User: What chemical problem does this site on the CarD family transcriptional regulator pose for a minibinder?

Reply: It combines a strand whose backbone offers hydrogen bonds, greasy side chains that can be buried, and several lysines and arginines. A binder has to cover the nonpolar parts without stranding polar groups away from water. All structures and binding effects here are computed predictions, not measurements.

User: Here are the sequences.

Target: MFQEGDKIIYPMYGAGIIEKVEEKESLEGLGKYYIIRIPNGNLRISLKADKSRLMGLRKIGGRKEIAETLCKVAGTTASHSENWNQRYKDNLEKMKTGQLFEVVEVVKSLYDREKTKGLSSNEKKLLSTGKRIVLSEIIYSYDIDLEKAEDLLANLVLNC

Starting binder: MTVEQFEKALRLNPFFYEEFEDKKEEFLENGGSEEDLEELFFDFQKYLAENYGIYIEFDPSLQ

A model of the two together, with the target as the first chain:
Amino acid sequence: MFQEGDKIIYPMYGAGIIEKVEEKESLEGLGKYYIIRIPNGNLRISLKADKSRLMGLRKIGGRKEIAETLCKVAGTTASHSENWNQRYKDNLEKMKTGQLFEVVEVVKSLYDREKTKGLSSNEKKLLSTGKRIVLSEIIYSYDIDLEKAEDLLANLVLNC
Amino acid sequence: MTVEQFEKALRLNPFFYEEFEDKKEEFLENGGSEEDLEELFFDFQKYLAENYGIYIEFDPSLQ
Repeated sequence: MFQEGDKIIYPMYGAGIIEKVEEKESLEGLGKYYIIRIPNGNLRISLKADKSRLMGLRKIGGRKEIAETLCKVAGTTASHSENWNQRYKDNLEKMKTGQLFEVVEVVKSLYDREKTKGLSSNEKKLLSTGKRIVLSEIIYSYDIDLEKAEDLLANLVLNC
Repeated sequence: MTVEQFEKALRLNPFFYEEFEDKKEEFLENGGSEEDLEELFFDFQKYLAENYGIYIEFDPSLQ
């Protein structure tokens, strides 16, 4: 359950804030909705509260939790399918979970692949999306600007 | 929210964008025209509400 002012991750879109909790009319009568403000793309998303678990909505992690997750991913060697369609689908499913470990693992895997084998157009979009999500969580949790968040991600995960 | 703004919002989410492209392909195969894409976007927004319980809006206050 979320409340007004909570900082959250919306899978695929990134960090946002619960602007308010309100009742809205729907086909099934009055329903509880979260009004979520997401800076990425200047979006406001109204989400039916009983769908928050299905969509993978979560509170942002604390600084220690985020740092530990980044370090854990940096120490892993990703295994991936040699089939490009399956590889993309696997990465997309990981991104869909919204879990920081899964998203960062995709980012690291694609970043490393770009340096050796290159990326397809869809993979470049997925890398960009994943970076945006991870950076948005770092920015909100550490209360730092984008440049510092990019340095943190690069130093802890990408350039290790 | 304009059709252009909605499409931009979909592109930020590759999962939704791929679902939209699938429905666009079906729309065109069933005789829809590209001139009627506004109807397709309206239908997709309804699809998101029905299947995921979400409504997406452009928020100019974040600029």

The first design is Y52I + F58I. Binder Y52 rests against target M55, and binder F58 against target N42. How does it look for binding?

Reply: Very poor; predicted binding deteriorates sharply, and no reliable pose emerges. Isoleucine may lack the reach and flat face of the rings, though either mutation could be responsible.

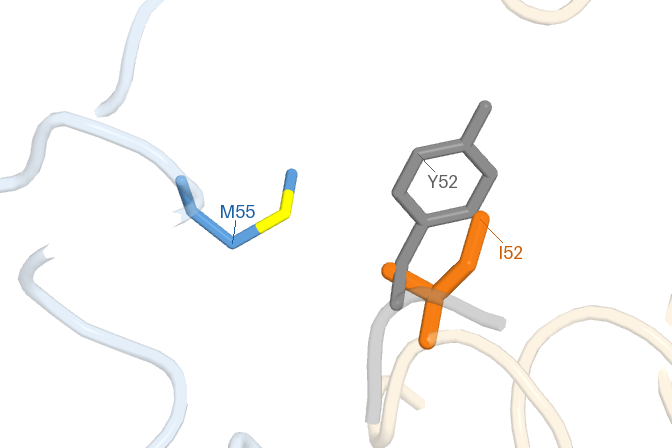
Y52I beside target M55, with the old side chain gray, the new one orange and target residues blue. Throughout, dashed lines are the polar contacts of just the one model drawn; only those that persist from model to model count as bonds in the text.

User: In E57W + L62T, binder E57 pairs backbones with target R44, and binder L62 touches target R37 and N42. Which way does binding move?

Reply: Downward, in the prediction, with the binder's placement uncertain. Tryptophan may sit badly beside the arginine, or threonine may cover too little of the target.

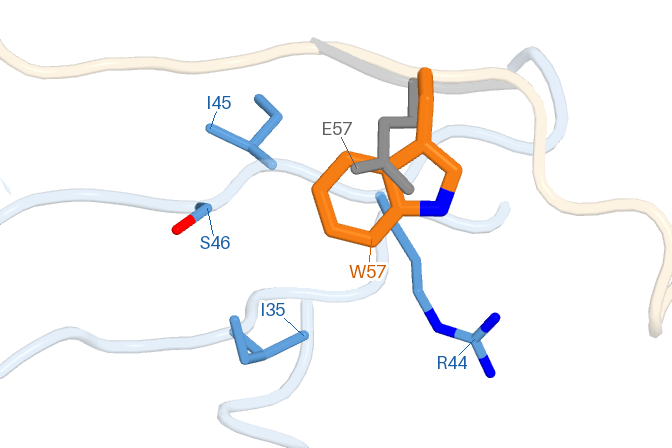
E57W with target I35, R44, I45 and S46.

User: Judge L12H, where the binder's leucine lies against target Y13. Does binding drop?

Reply: Yes, modelled binding drops, and there is no dependable pose. A polar, rigid imidazole is probably a poor substitute for a nonpolar chain against that ring.

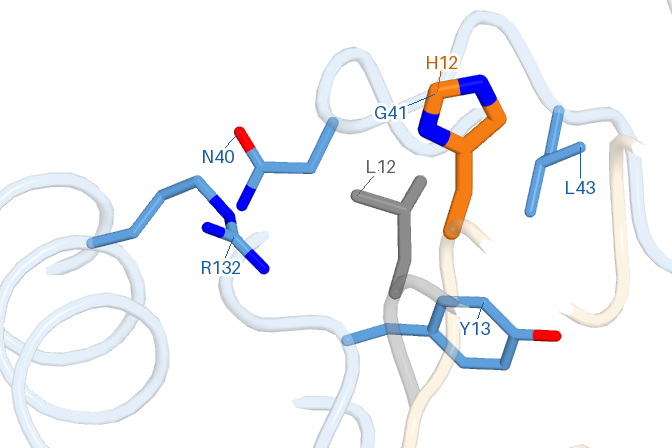
L12H with target Y13, N40, G41, L43 and R132.

User: Binder A9 touches target L43 and makes a backbone hydrogen bond to target Y13. Binder D59 forms a salt bridge with target R44 and pairs backbones with target N42. Is the binder improved by A9V + D59Y?

Reply: It appears not; predicted binding worsens, and the complex is poorly defined. Removing the charge that faces R44 is a plausible cause, but valine could also crowd the alanine's site.

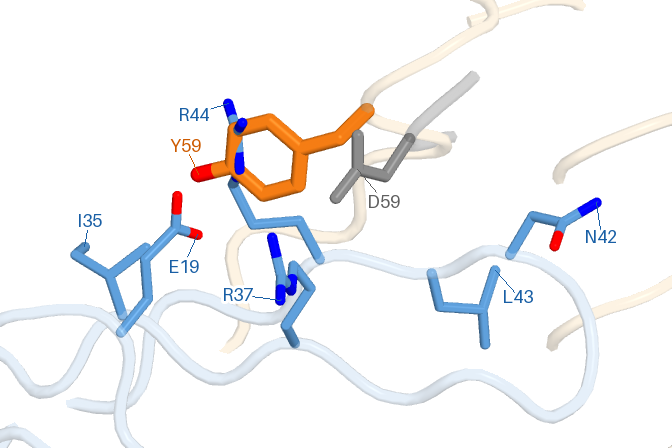
D59Y laid onto the earlier design's pose, near target R37, N42 and R44.

User: Binder E18 contacts and hydrogen bonds to target Y88, while E57 has its backbone link to target R44. Does E18M + E57H disrupt the association?

Reply: No, predicted association is essentially unaffected. Binder M18 trades Y88 for target L92, H57 keeps the backbone bond and leans on R44, and L62 gains contact with target L43. New packing may offset the lost hydrogen bond. The starting binder remains the best design so far.

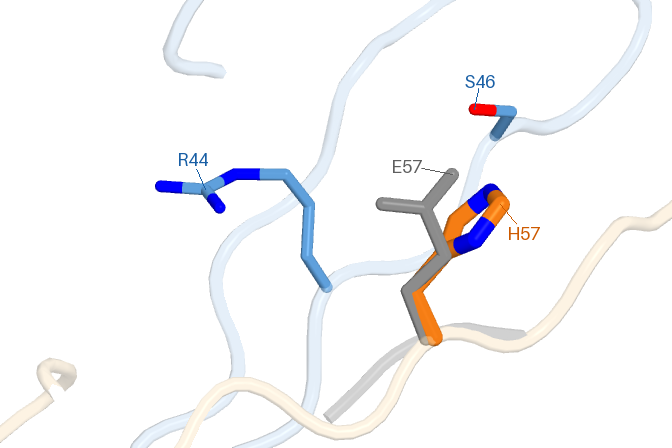
E57H with target R44 and S46.

User: Binder L12 and F16 both lie against target Y13. How does L12M + F16Y look?

Reply: Promising: predicted binding improves. Binder M12 keeps Y13 and reaches target N40 and G41. Binder Y16 also keeps Y13, touches target M55 and hydrogen bonds to target Y10. A flexible nonpolar chain and an added hydroxyl seem to extend the patch, although their contributions can't be separated. Both carry forward in the best design so far.

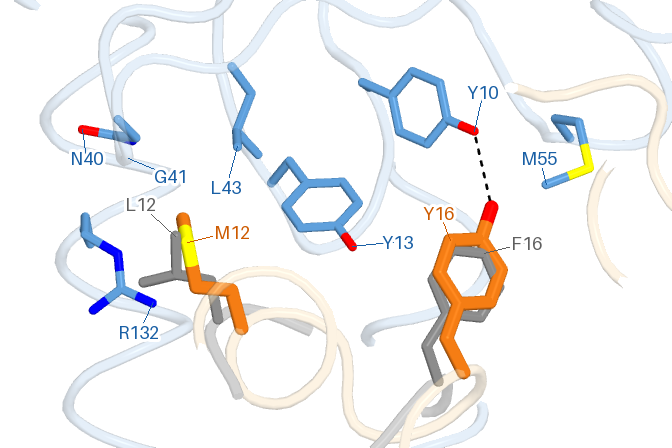
L12M + F16Y with target Y10, Y13, N40, G41 and M55.

User: E57I alone replaces the glutamate whose backbone pairs with target R44. What is the direction of any change?

Reply: Downward: computed binding weakens. The backbone bond survives, but binder D59 no longer packs against R44. Since the histidine design was tolerated and the tryptophan design was not, this spot beside an arginine may prefer a polar side chain.

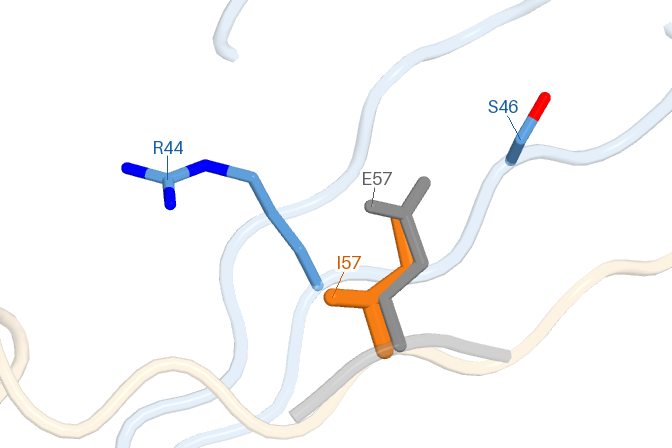
E57I with target R44 and S46.

User: Judge I54T + Y55E. Binder I54 touches target L47, and binder Y55 pairs backbones with target S46. Does binding drop?

Reply: No, it is predicted to climb. Binder T54 hydrogen bonds to target Y10. E55 retains the S46 pairing and adds hydrogen bonds to target S26 and the backbone of L27. Binder I56 now settles against target Y13, L43 and I45. Polar partners may seat this strand better, with the credit belonging to the pair. Both join the best design so far.

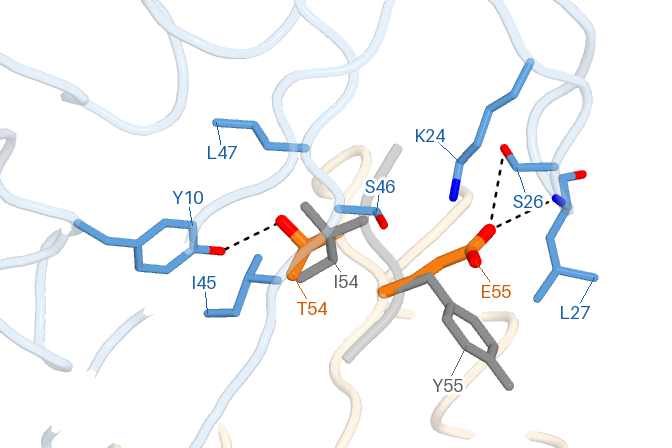
I54T + Y55E with target Y10, S26, L27, S46 and L47.

User: Is that binder improved by Y52L + F58K? The binder's rings meet target M55 and N42, respectively.

Reply: It appears not; modelled binding worsens. Binder L52 still reaches M55, but K58 only grazes target G41, N42 and R44. Binder T54 loses its bond to target Y10, and I56 leaves target Y13. As with the isoleucines, the rings may be missed, and lysine also brings positive charge near R44.

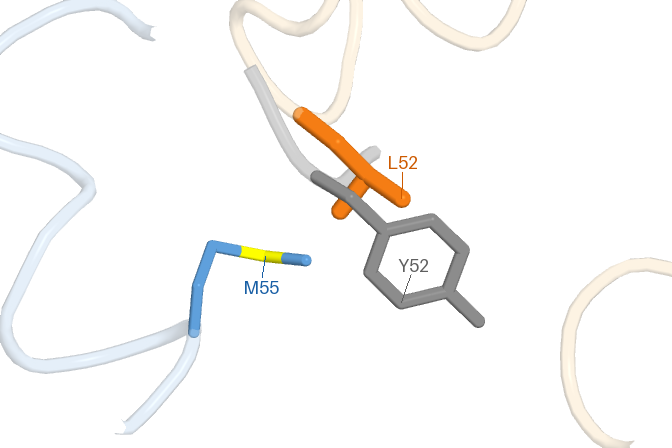
Y52L beside target M55.

User: Binder T54 hydrogen bonds to target Y10, and E55 to target S26, L27 and S46. Does T54K + E55A disrupt the association?

Reply: Yes, predicted association is severely disrupted, leaving no trustworthy pose. Lysine may be too long for the threonine's place, and alanine has no side chain capable of hydrogen bonding.

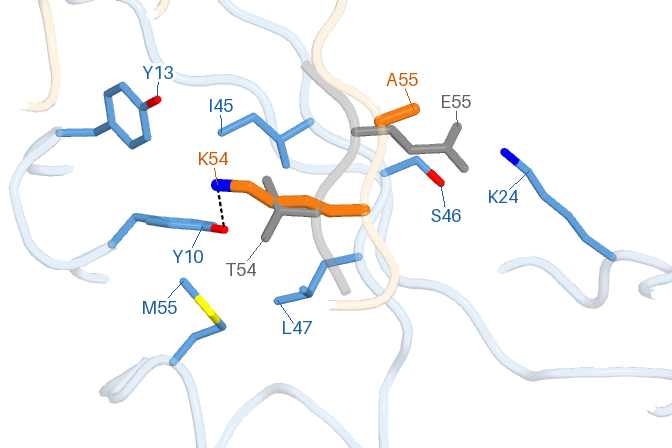
T54K + E55A with target Y10, K24, S46 and L47.

User: Binder N13 nestles against target M12 and Y13. Binder D59 now forms salt bridges with both target R37 and R44. How does N13Y + D59E look?

Reply: Very poor; computed binding falls steeply, and the placement is unresolved. The charge is preserved, so size is the likelier problem: tyrosine may overfill the asparagine's niche, or glutamate may misplace the carboxylate.

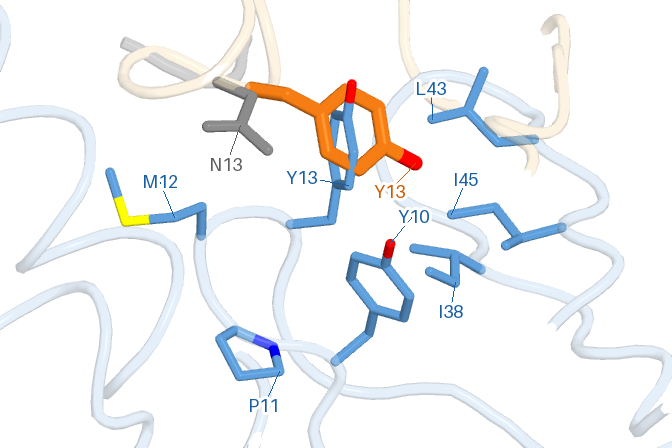
N13Y laid onto the earlier design's pose, near target P11, M12 and Y13.

User: For F15T + E18I, binder F15 rests on target K96 and E18 hydrogen bonds to target Y88. Which way does binding go?

Reply: There is no clear directional change in the prediction. Binder T15 still touches K96, while I18 only brushes target Y88 and L92. Elsewhere, binder A49, E50 and E55 pick up contacts, which may compensate. Neither the ring nor the Y88 bond seems essential, but these mutations aren't kept.

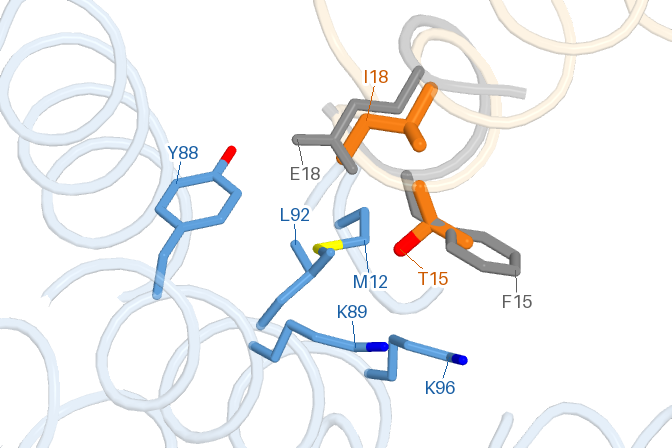
F15T + E18I with target Y88, L92 and K96.

User: Judge A49V, where the binder's alanine touches target L27. Does binding drop?

Reply: No, predicted binding holds about steady. The valine finds no lasting partner, while binder P14 picks up target L126. The L27 contact is probably peripheral, and alanine stays.

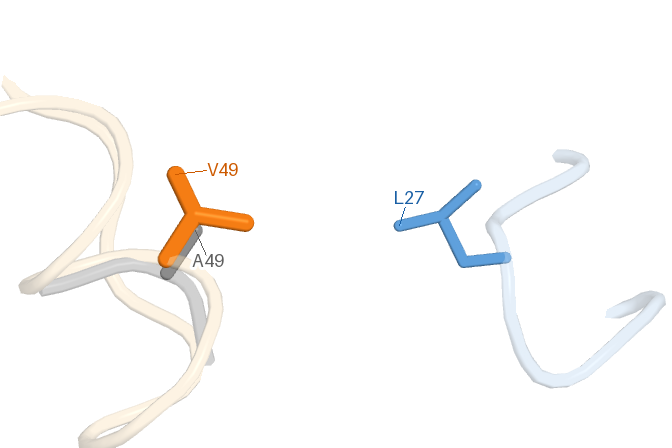
A49V beside target L27.

User: Is the binder improved by F15Q alone, replacing the ring that rests on target K96?

Reply: It appears so: modelled binding strengthens. Binder Q15 keeps the K96 contact, and P14 gains target L126. That gain also came with A49V, so the contacts don't fully explain the result. Glutamine may suit a lysine neighbor by offering both a short carbon chain and a polar tip. It joins the best design so far.

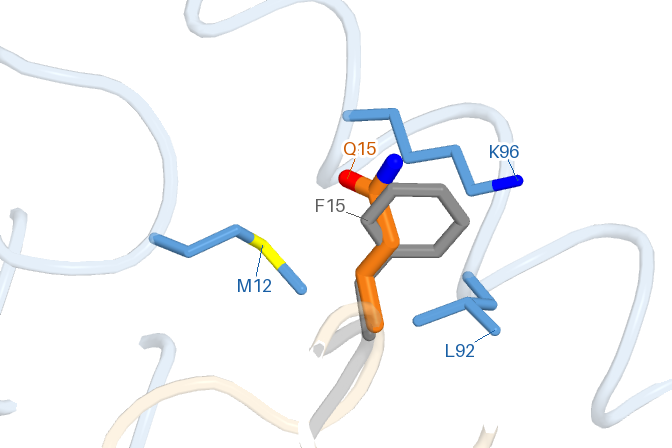
F15Q with target M12, L92 and K96.

User: Binder A9 still meets target Y13 and L43, and D59 bridges target R37 and R44. Does A9V + D59G disrupt the association?

Reply: Yes, association is predicted to weaken. Binder V9 keeps the alanine's contacts and adds packing on Y13. G59 retains the backbone bond to target N42 but loses both salt bridges, and binder F58 and L62 slip off N42. That points toward the missing aspartate, although valine is never tested alone.

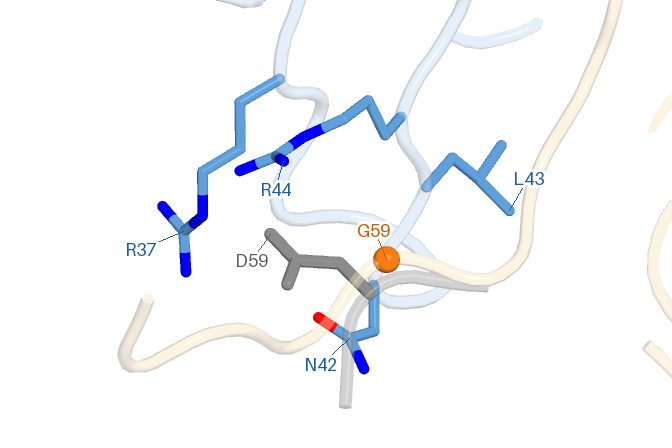
D59G with target R37, N42, L43 and R44.

User: Q15F + E55Y restores two starting residues. Binder Q15 touches target K96, and E55 pairs backbones with target S46. How does it look?

Reply: Poor; predicted binding deteriorates. Both contacts persist, but binder M12 loses a backbone hydrogen bond with target R132, and P14 loses target T129. This agrees with the earlier gains from polar residues here, though the local contacts don't reveal why.

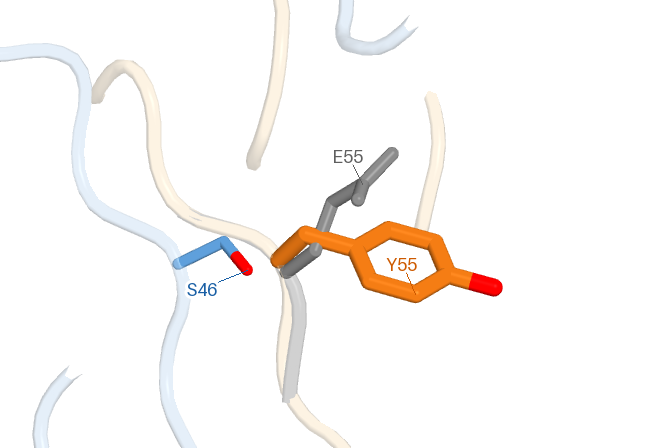
E55Y beside target S46.

User: D43L changes a residue in the binder's third helix that has no lasting target contact. What is the direction of any change?

Reply: None to speak of in the prediction. Leucine makes no lasting contact either, presumably because the position lies outside the interface. Aspartate stays.

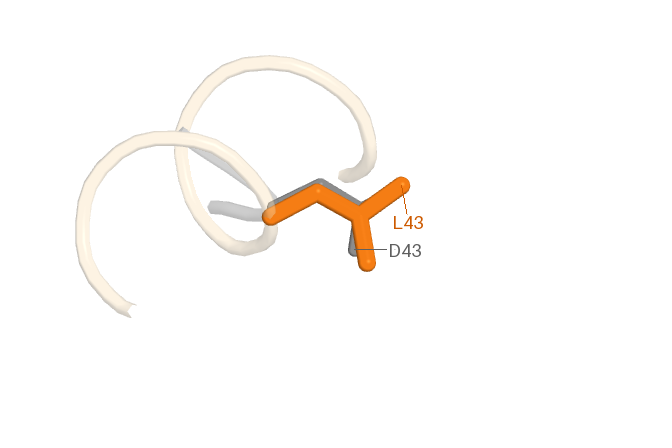
D43L, with no target residue close enough to draw.

User: Judge A9F + G53Y. Binder A9 sits against target Y13 and L43, and G53 pairs backbones with target K48. Does binding drop?

Reply: Yes, computed binding drops drastically, with no credible pose. Either ring could collide with the target, and glycine may also allow a backbone turn into the strand that tyrosine resists.

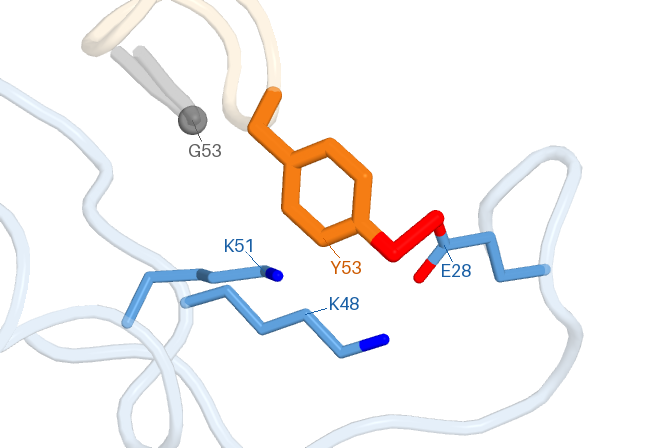
G53Y with target E28, K48 and K51.

User: Binder P14 fits against target M12, L126 and T129, and binder I56 against target Y13, L43 and I45. Is the binder improved by P14W + I56M?

Reply: It appears not; predicted binding worsens greatly. Binder W14 keeps target M12 but exchanges L126 and T129 for L92. M56 loses L43, and the binder's backbone bond with target R132 disappears. The compact proline and the branched, strand-favoring isoleucine probably fit better, though either loss might dominate.

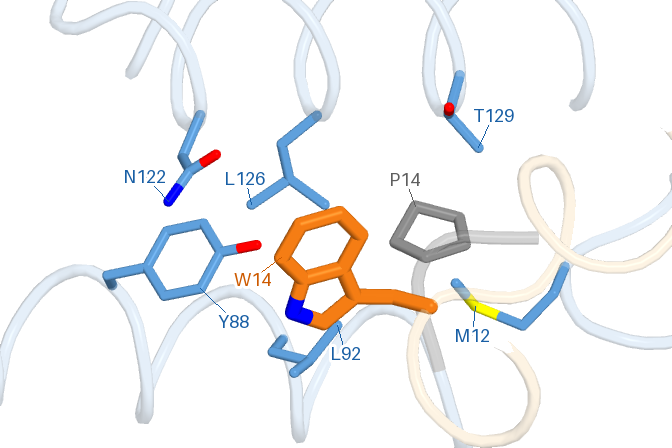
P14W with target M12, L92, L126 and T129.

User: Which design is best overall, and what does this target want from a binder?

Reply: The best carries L12M + F15Q + F16Y + I54T + Y55E. It has a confidently modelled interface and is predicted to bind far better than the start.

Final binder: MTVEQFEKALRMNPQYYEEFEDKKEEFLENGGSEEDLEELFFDFQKYLAENYGTEIEFDPSLQ

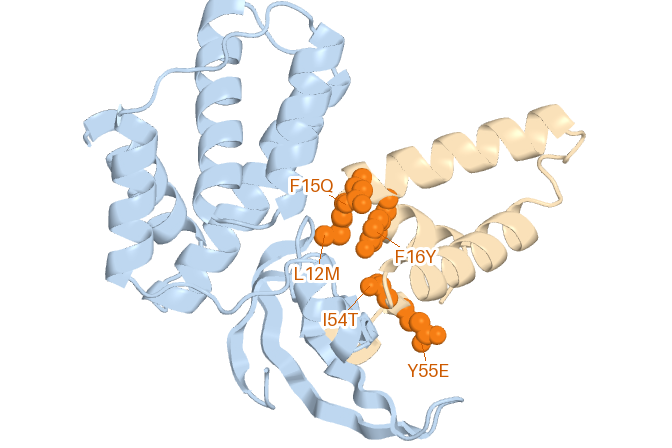
The final complex, with the target pale blue, the binder pale orange and the side chains that differ from the start as orange spheres.

The predictions favor backbone pairing from binder G53, E55, E57 and D59 to target K48, S46, R44 and N42. Alongside it, they favor nonpolar cover for target Y13, L43 and I45, supplied by binder A9, M12, Y16 and I56. Hydroxyls at binder positions 16 and 54 serve target Y10, and aspartate at 59 faces target R37 and R44. Polar side chains are preferred at binder positions 15, 55 and 57, while 18, 43 and 49 appear more forgiving.

The predictions also favor keeping the binder's rings at 52 and 58 and avoiding bulky aromatics at 9, 13, 14 and 53, although that evidence comes from paired mutations. The clearest single substitutions to avoid are histidine at binder position 12 and isoleucine at 57.